Reading a nanobody interface on xylose isomerase, one trial at a time

The target is xylose isomerase from Stappiaceae, and the sequence used may be a single domain of it: MQDIISIQLYSLRDYGNLARQLETLASIGFNHVETIGSHLANAAETRSLLDQHGMTAPSGHVGLADLRERFDWVADQAAAIGISQLYMPAVPPGEREGMPADYWRKLGVELGEMAVRLKSRNIDLGYHNHHWELFPCADGAIPFDLLIEASAGSPLTIEADLAWLVRGGADPLAWMAKHKDRLSAIHVKDIAPQGENLDEDGWANVGAGTLDWPALHEAARSHGVRLMVLEHDKPADAAAFARQSYAYLTGLSGEAAKTSRSA
The binder is a nanobody, numbered sequentially along its chain, and it serves as the first baseline: QVQLVESGGGLVQAGGSLRLSCAASGSISSINEMGWYRQAPGKQRDFLAVIYIGGSTSYADSVKGRFTISRDNAKNTAYLQMNSLKVEDTAVYYCAAFSFASPRGYYWGQGTQVTVSS

Folding the sequences together gives this model.
């Protein structure tokens, strides 16, 4: 099976409007994007622009408040765009550090129940991590583990952000192996050497940083992941980020296809 | 490791301003995030603002427009400019920092008292 190479549109938030973003991405060769909440709020316009460029949005990010307060609206907007995988990427800022273990268990139960409900709407719901889910609670329990355990038996999936796992002190290879049955997508991001790219919060274009993406890409594929979503949270040049990272990832995907056919 | 020292707290009348400083020292070559929190008696610690090493910021809704976070990377110091202060802003204010080199959680300062009188 071929990779689905996508890009999180948050990376281009300062690069013109959506029409310009999609035009540029199409000229680079992207066929897929991942939406953010503003696109979900404007589903008809978002769908029209995607159609104009022959693009699709297999995934989108959605806020926790919208899931809680406007659940049916979220499902309707996602369906209108053509999103089949929604990911909740962040709890509110005040709930990221120092919360008790029970907070994360309750969140896991809640998201698991929402995932069941969205499944009936032909939408998979998952969680997208940052680094704070790896900081131990007062009793030593890890928030990310608690959330995953508490959602056991539900269809809740994970879009694993491997660079954020590294920033949270985890080994992304070990993490993916441990949670392989939940993986439905990964974010493909890279980290500059310490002290470099400070104007970009230490991020790098994919392939220009320190992460072993050949190994990470192969591991994700071995666990059945095909949705590979590029991201850079603060690119100095968003178009260059998109072009360079697309070229790098398509190179990895091309080598994986050759290896699969030769075996 | 990293030590954080807050300063600039004190007593101020409602409507007034204060500027808090948080100076970081120790093994500090990679302080990636610096932030401000506060805790009033009997309440949970509340997030206020964070600034990343590249200058990006995020604010709690309750202080957006009134508080401004900034940092001086050369001095390893973060600042919180607090304008239009209200009695409800009375709390102990804490500085926090996060480093990729020590990714087990945030470093915390000891806090500085801010008291807003009517």
């Amino acid at each position: 099976m071929q990779d689905i190479i996508s890009i999180q549109l948050y990376s281009l938030r300062d690069y013109g409007n959506l029409a310009r973003q999609l035009e540029t991405l199409a000229s680079i060769g992207f066929n897929h994007v991942e939406t953010i909440g503003s696109h979900l709020a404007n589903a008809a316009e978002t769908r029209s622009l995607l159609d104009q460029h022959g693009m699709t949005a297999p995934s989108g990010h959605v806020g926790l408040a919208d899931l809680r307060e406007r659940f049916d609206w979220v499902a309707d907007q996602a369906a209108a765009i053509g999103i089949s995988q929604l990911y909740m990427p962040a709890v509110p800022p005040g709930e990221r550090e120092g919360m008790p273990a029970d907070y994360w268990r309750k969140l896991g139960v809640e998201l698991g129940e929402m995932a069941v409900r969205l499944k009936s709407r032909n939408i998979d719901l998952g969680y997208h991590n940052h680094h704070w889910e790896l900081f131990p609670c007062a009793d030593g329990a890890i928030p990310f583990d608690l959330l995953i355990e508490a959602s056991a038996g539900s269809p809740l999936t994970i879009e694993a952000d491997l660079a954020w796992l590294v920033r949270g002190g985890a080994d992304p290879l070990a993490w993916m192996a441990k949670h392989k049955d939940r993986l439905s997508a990964i974010h493909v991001k890279d980290i500059a050497p310490q002290g470099e790219n400070l104007d970009e919060d230490g991020w790098a274009n994919v392939g220009a940083g320190t992460l072993d993406w050949p190994a990470l890409h192969e591991a994700a594929r071995s666990h059945g992941v095909r949705l590979m979503v590029l991201e850079h949270d603060k690119p100095a040049d968003a178009a260059a980020f998109a072009r360079q990272s697309y070229a790098y990832l398509t190179g990895l995907s091309g080598e994986a296809a050759k290896t699969s056919r030769s075996a | 490791q990293v030590q954080l020292v807050e300063s600039g707290g004190g007593l101020v009348q409602a409507g007034g301003s204060l500027r808090l400083s948080c100076a970081a020292s120790g093994s500090i070559s990679s302080i990636n995030e610096m932030g401000w929190y506060r805790q009033a008696p009997g309440k949970q610690r509340d997030f206020l603002a964070v600034i990343y090493i590249g200058g990006s910021t995020s604010y709690a809704d309750s202080v957006k427009g009134r508080f401004t976070i900034s940092r001086d990377n050369a001095k390893n110091t973060a600042y919180l400019q607090m304008n239009s202060l209200k009695v409800e802003d009375t709390a102990v204010y804490y500085c926090a920092a996060f480093s990729f080199a020590s990714p087990r959680g945030y470093y915390w300062g000891q806090g500085t008292q801010v008291t807003v009188s009517s």
Every structure and every binding outcome below comes from a computer model; nothing here was measured in a laboratory.

Trial 1 makes two swaps in the binder, G54L and Y106E. Under this pair, predicted affinity for the target goes down, and by a large margin, so the baseline stays. G54 sits in CDR2, where its backbone hydrogen-bonds to the target's D201 and K234. Y106, in CDR3, packs against the target's E97 and F135. With both swaps in place the model settles on no reliable pose, so the new contacts can't be read. One likely factor is charge: E106 would put an acid beside the target's own acidic E97.

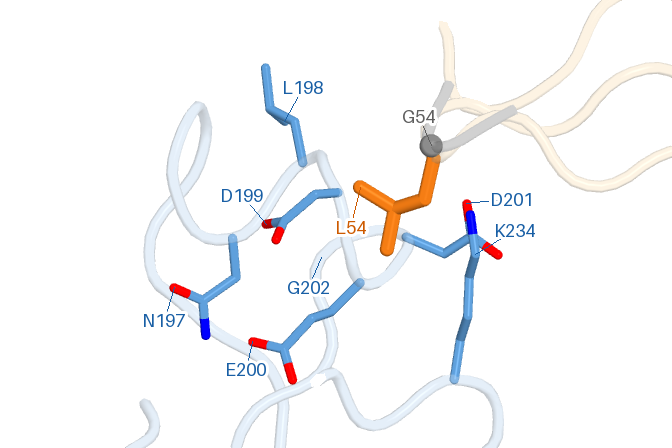
Close-up of G54L laid onto the earlier design's pose, with the old side chain gray, the new one orange and target residues including L198, D201 and K234 in blue. Only one of the repeated predictions is pictured each time, with dashes for its possible hydrogen bonds; the discussion ignores those that don't recur across predictions.

Trial 2 pairs Y52G in CDR2 with R104L in CDR3. Quick pass: the pair seems to hurt binding in the model, and the baseline is kept. Both original residues make only faint contact, Y52 with the target's D201 and R104 with its F135. The variant's placement is too uncertain to show what replaces them. Contacts this light don't explain the loss.

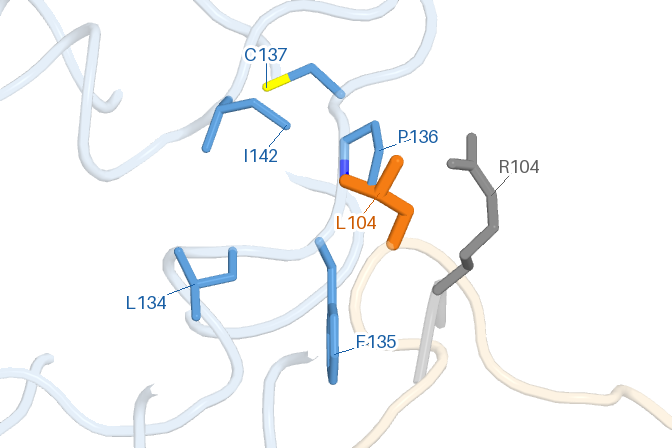
Close-up of R104L laid onto the earlier design's pose, near target residues L134, F135, P136 and I142.

Trial 3 changes two neighboring CDR2 glycines, G54Y and G55F. The doubly swapped binder is likely poorer than the baseline, which carries on unchanged. Before the swaps, G54 offers its backbone to the target's D201 and K234, and G55 just grazes the same two residues. Afterwards the model can't place the loop with confidence. A plausible reading is size: two bulky aromatic side chains arrive where there were none.

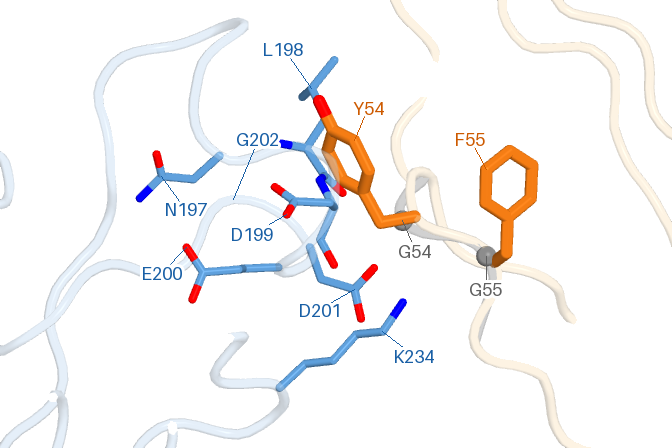
Close-up of G54Y and G55F laid onto the earlier design's pose, near target residues L198, D201 and K234.

Trial 4 combines G54I with Y106F. Annotation: probably a worse binder, so the baseline holds. G54 again starts with its backbone hydrogen bonds to D201 and K234, and Y106 with its packing on E97 and F135. No trustworthy pose comes back for the variant. Y106F removes only a hydroxyl, while G54I adds a whole branched side chain, so crowding at 54 may matter more, but the trial can't separate the two.

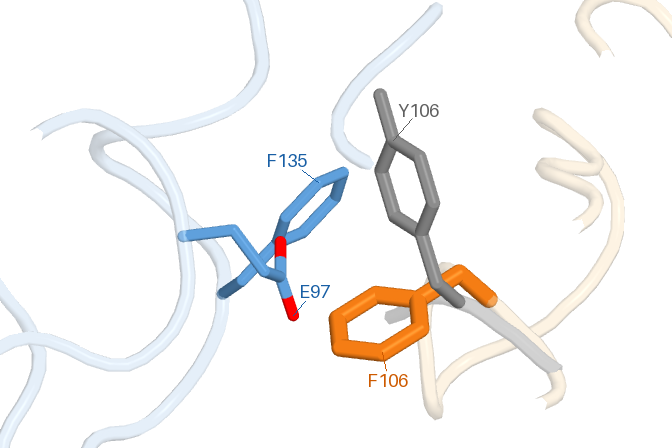
Close-up of Y106F laid onto the earlier design's pose, near target residues E97 and F135.

Trial 5 tests G54N together with F98L. Under these swaps, predicted affinity goes down, and the baseline remains. F98 is a CDR3 residue that packs on the target's H131 and F135, while G54 makes its usual backbone bonds. The variant's contacts can't be assigned with any certainty. Asparagine is polar, unlike the earlier replacements at 54, yet it still adds a side chain to a glycine position, which may be part of the trouble.

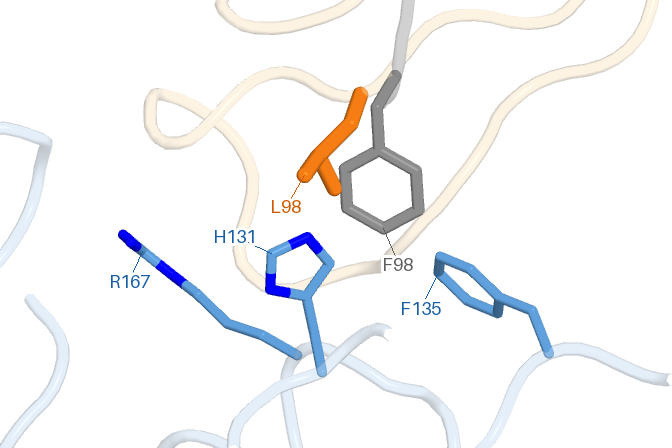
Close-up of F98L, near target residues H131, F135 and R167.

Trial 6 joins G54M to R104E. Quick pass: the combination seems to hurt predicted binding, and the baseline is retained. G54 begins with its backbone bonds to D201 and K234; R104 begins with little more than a brush against F135. The model is again unsure how the altered binder sits. Methionine is flexible but still long, so a side chain at 54 may be hard to fit. R104E also reverses a charge, and its share of the loss is unknown.

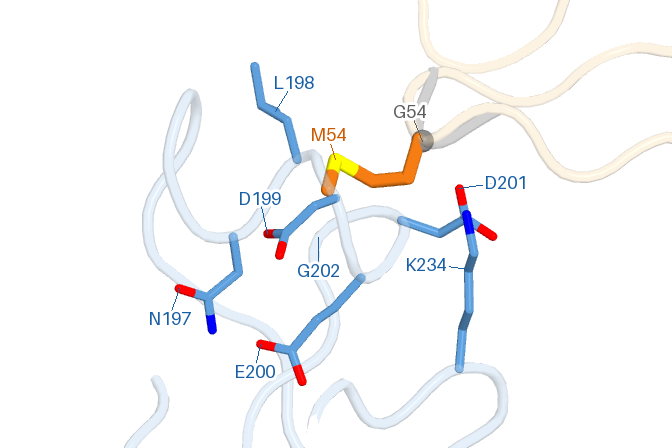
Close-up of G54M laid onto the earlier design's pose, near target residues L198, D201 and K234.

Trial 7 carries S30N in CDR1 and F100K in CDR3. This binder is likely much poorer than the baseline, which stays in place. S30 has only a glancing contact with the target's Q194, whereas F100 packs on the target's R167. The variant yields no dependable pose. The simplest inference is like-charge repulsion, since K100 would bring a positive group up to the positively charged R167.

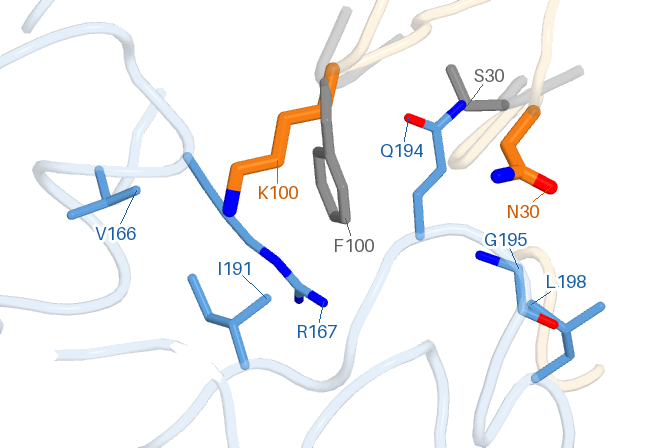
Close-up of F100K and S30N laid onto the earlier design's pose, near target residues R167, Q194 and L198.

Trial 8 replaces two CDR3 aromatics, F100I and Y106L. Annotation: probably a worse binder, and the baseline doesn't move. F100 starts out packed on R167, and Y106 on E97 and F135. What the new side chains touch is left unresolved. Y106L gives up both the ring and the hydroxyl of tyrosine, which may weaken the contact with F135, but F100I changes at the same time and can't be cleared.

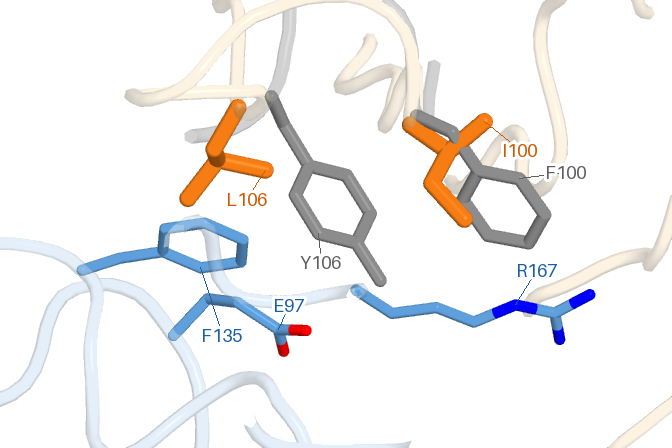
Close-up of F100I and Y106L, near target residues E97, F135 and R167.

Trial 9 sets I53D in CDR2 beside G105P in CDR3. Under this pair, predicted affinity goes down, and the baseline is unchanged. I53 packs on the target's L198, and G105 lightly touches F135. Neither contact can be traced in the variant, whose pose is unclear. An aspartate at 53 would set a charge against oily L198, a poor chemical match that may contribute to the loss.

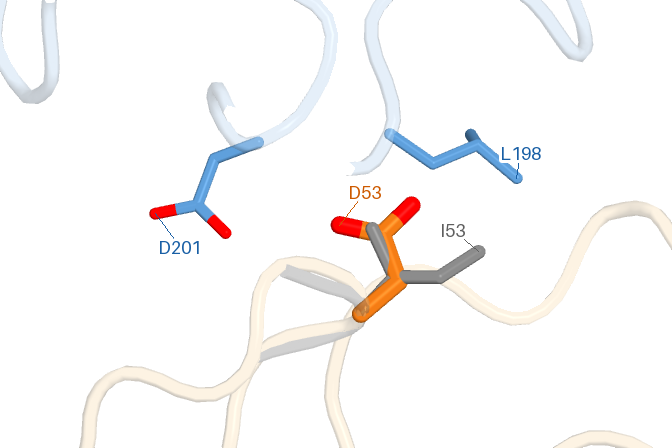
Close-up of I53D laid onto the earlier design's pose, near target residues L198 and D201.

Trial 10 makes two conservative CDR2 swaps, I53V and S56T. Quick pass: together they seem to help binding in the model, and this design becomes the baseline. I53 packs on L198; V53 keeps that contact and also packs on D201. S56 hydrogen-bonds to D201; T56 keeps the bond and adds packing on K234. Threonine holds on to serine's hydroxyl while bringing an extra methyl, which fits the added contact. How the gain divides between the two swaps is unknown.

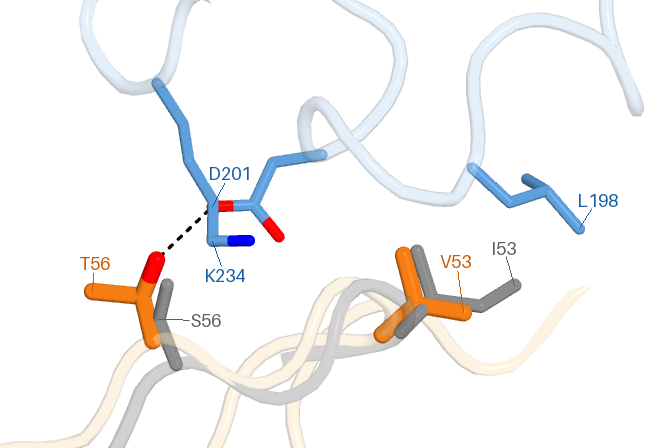
Close-up of S56T and I53V, near target residues L198, D201 and K234.

Trial 11 starts from that new baseline and adds V53T and P103L. The result is likely a much poorer binder, so the trial 10 design stays. V53 packs on L198 and D201, while P103, in CDR3, packs on the target's G168 and G169. The model commits to no pose for the variant. Threonine is close to valine in size but more polar, so it may suit L198 less well. P103L could equally be responsible.

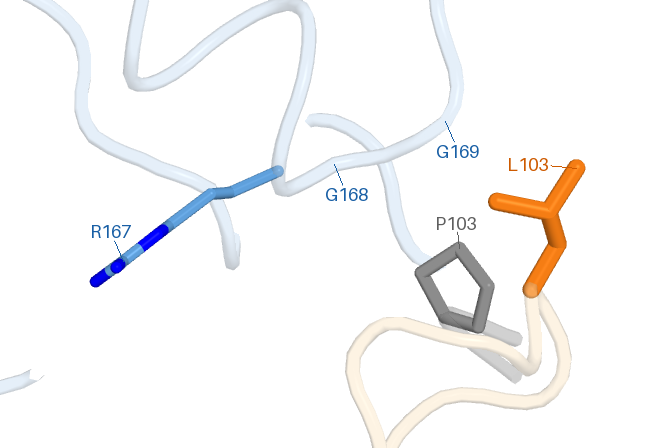
Close-up of P103L, near target residues R167, G168 and G169.

Trial 12 pairs F100K with G105I, both in CDR3. Annotation: probably a far worse binder, and the baseline stands. In this baseline F100 packs on H131 and W164 as well as R167, and G105 still only skims F135. The new arrangement can't be pinned down. As in trial 7, a lysine at 100 would face the positive charge of R167, and the predicted loss is again large with a different partner swap.

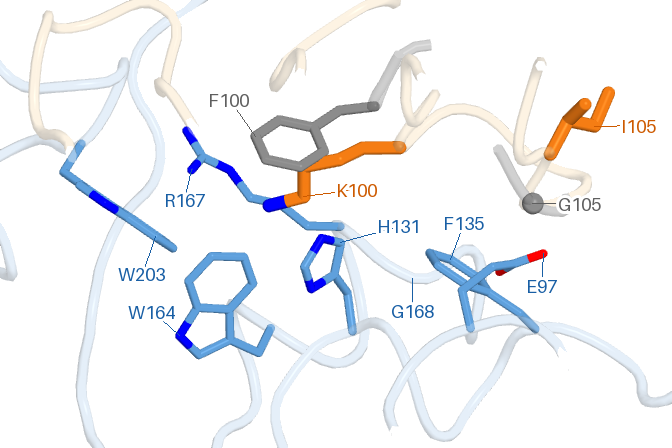
Close-up of F100K and G105I laid onto the earlier design's pose, near target residues H131, F135, W164 and R167.

Trial 13 brings in G54A and G105D. Under these swaps, predicted affinity goes down sharply, and the baseline is kept. G54 now shares a backbone-to-backbone hydrogen bond with L198, besides its backbone bonds to D201 and K234. G105 has its slight contact with F135. The variant's pose is not reliable enough to interpret. Alanine adds just one methyl, so the size of the loss is hard to pin on it; D105 also puts a charge near the F135 ring.

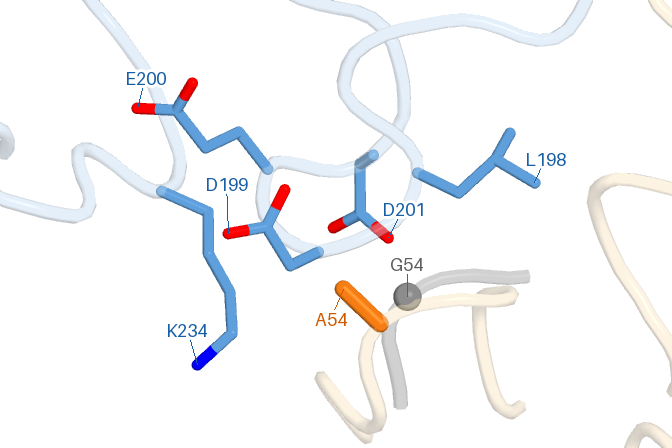
Close-up of G54A, near target residues L198, D201 and K234.

Trial 14 combines Y52F in CDR2 with F100V in CDR3. Quick pass: the pair seems to help binding a great deal in the model, and it becomes the baseline. F52 packs on D201 just as Y52 did. V100 gives up H131 and W164 but keeps R167 and gains Q194. Elsewhere, the side chain of N32 now hydrogen-bonds to the backbone of D201, while P103 loses its packing on G168. The smaller valine may let the loop settle differently, but these mixed changes don't fully explain so large a gain.

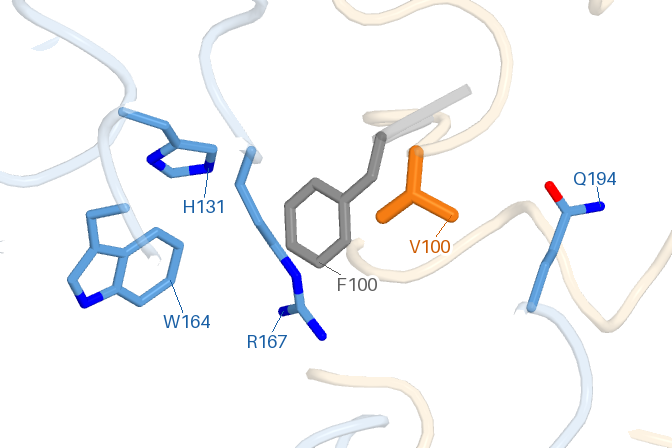
Close-up of F100V, near target residues H131, W164, R167 and Q194.

Trial 15 tries G55H in CDR2 and A101S in CDR3. The altered binder is likely on par with the baseline, which is not replaced. G55 has a marginal contact with D201 and K234; H55 keeps only the one with D201. A101 and S101 both touch Q194 lightly. Since neither position holds much of the interface before or after, little predicted change is a reasonable result.

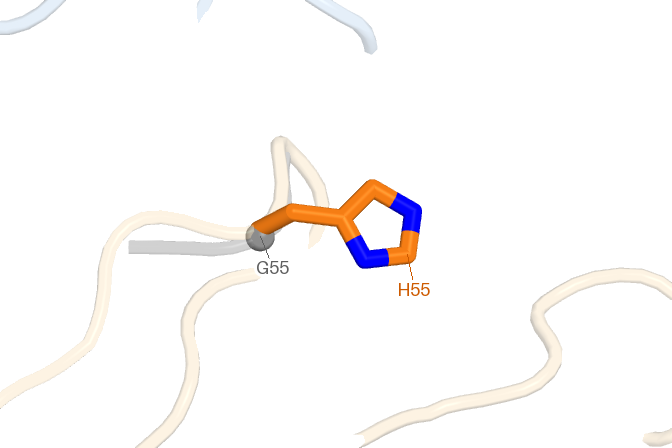
Close-up of G55H, with no target residue close enough to be drawn.

Trial 16 puts F98Q and A101S into the trial 14 design. Annotation: probably a better binder, and the new baseline. F98 packs on H131 and F135; Q98 keeps F135, and its side chain hydrogen-bonds to the backbone of R167. S101 has no steady contact. Around them, F52 gains packing on W164, P103 trades G169 for G168, and the side chain of R104 bonds to the backbone of G168, while N32 loses its bond to D201. Glutamine's polar group offers hydrogen bonding that phenylalanine lacks, a likely part of the gain.

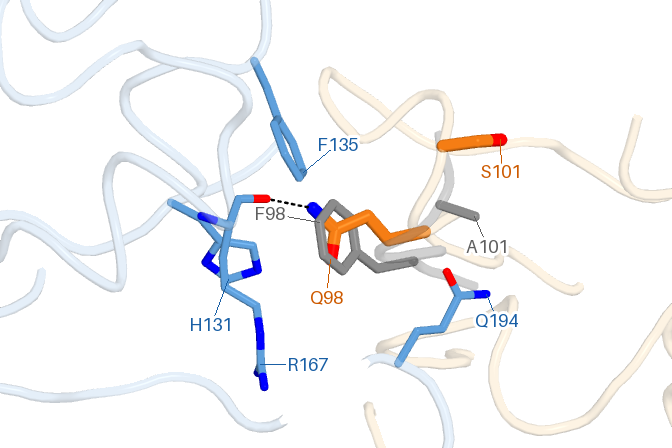
Close-up of F98Q and A101S, near target residues H131, F135, R167 and Q194.

The trial 16 design is the overall best, with a large predicted gain over the starting binder: QVQLVESGGGLVQAGGSLRLSCAASGSISSINEMGWYRQAPGKQRDFLAVIFVGGTTSYADSVKGRFTISRDNAKNTAYLQMNSLKVEDTAVYYCAAQSVSSPRGYYWGQGTQVTVSS

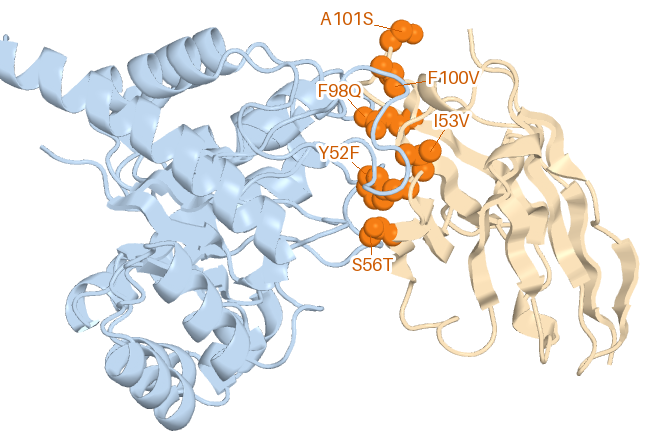
The whole final complex, target in pale blue and binder in pale orange, with the side chains that differ from the start shown as orange spheres.

What does this target want from a binder, as far as the predictions go? Around L198, D201 and K234 they favor a compact CDR2: glycine at 54, whose backbone does the bonding, a small oily valine at 53, and threonine at 56. Every side chain tried at 54 comes with a loss, though always beside another swap. Aspartate and threonine at 53 also accompany losses. Phenylalanine at 52 sits in the best design, packed on W164 and D201.

In CDR3, the predictions favor keeping Y106 against E97 and F135, since glutamate, phenylalanine and leucine there all come with losses, again in pairs. Position 100 does best as valine; lysine beside R167 is the clearest thing to avoid, with large losses in two different pairings. Isoleucine at 100 also loses, but alongside Y106L, so small oily residues there aren't ruled out. Glutamine at 98 appears to suit a spot that offers both the F135 ring and the backbone of R167. P103, R104 and G105 are best left alone on this evidence, with the same doubt about paired swaps. Positions 55 and 101 look tolerant of H55 and S101, but bulky F55 appears only in a losing pair.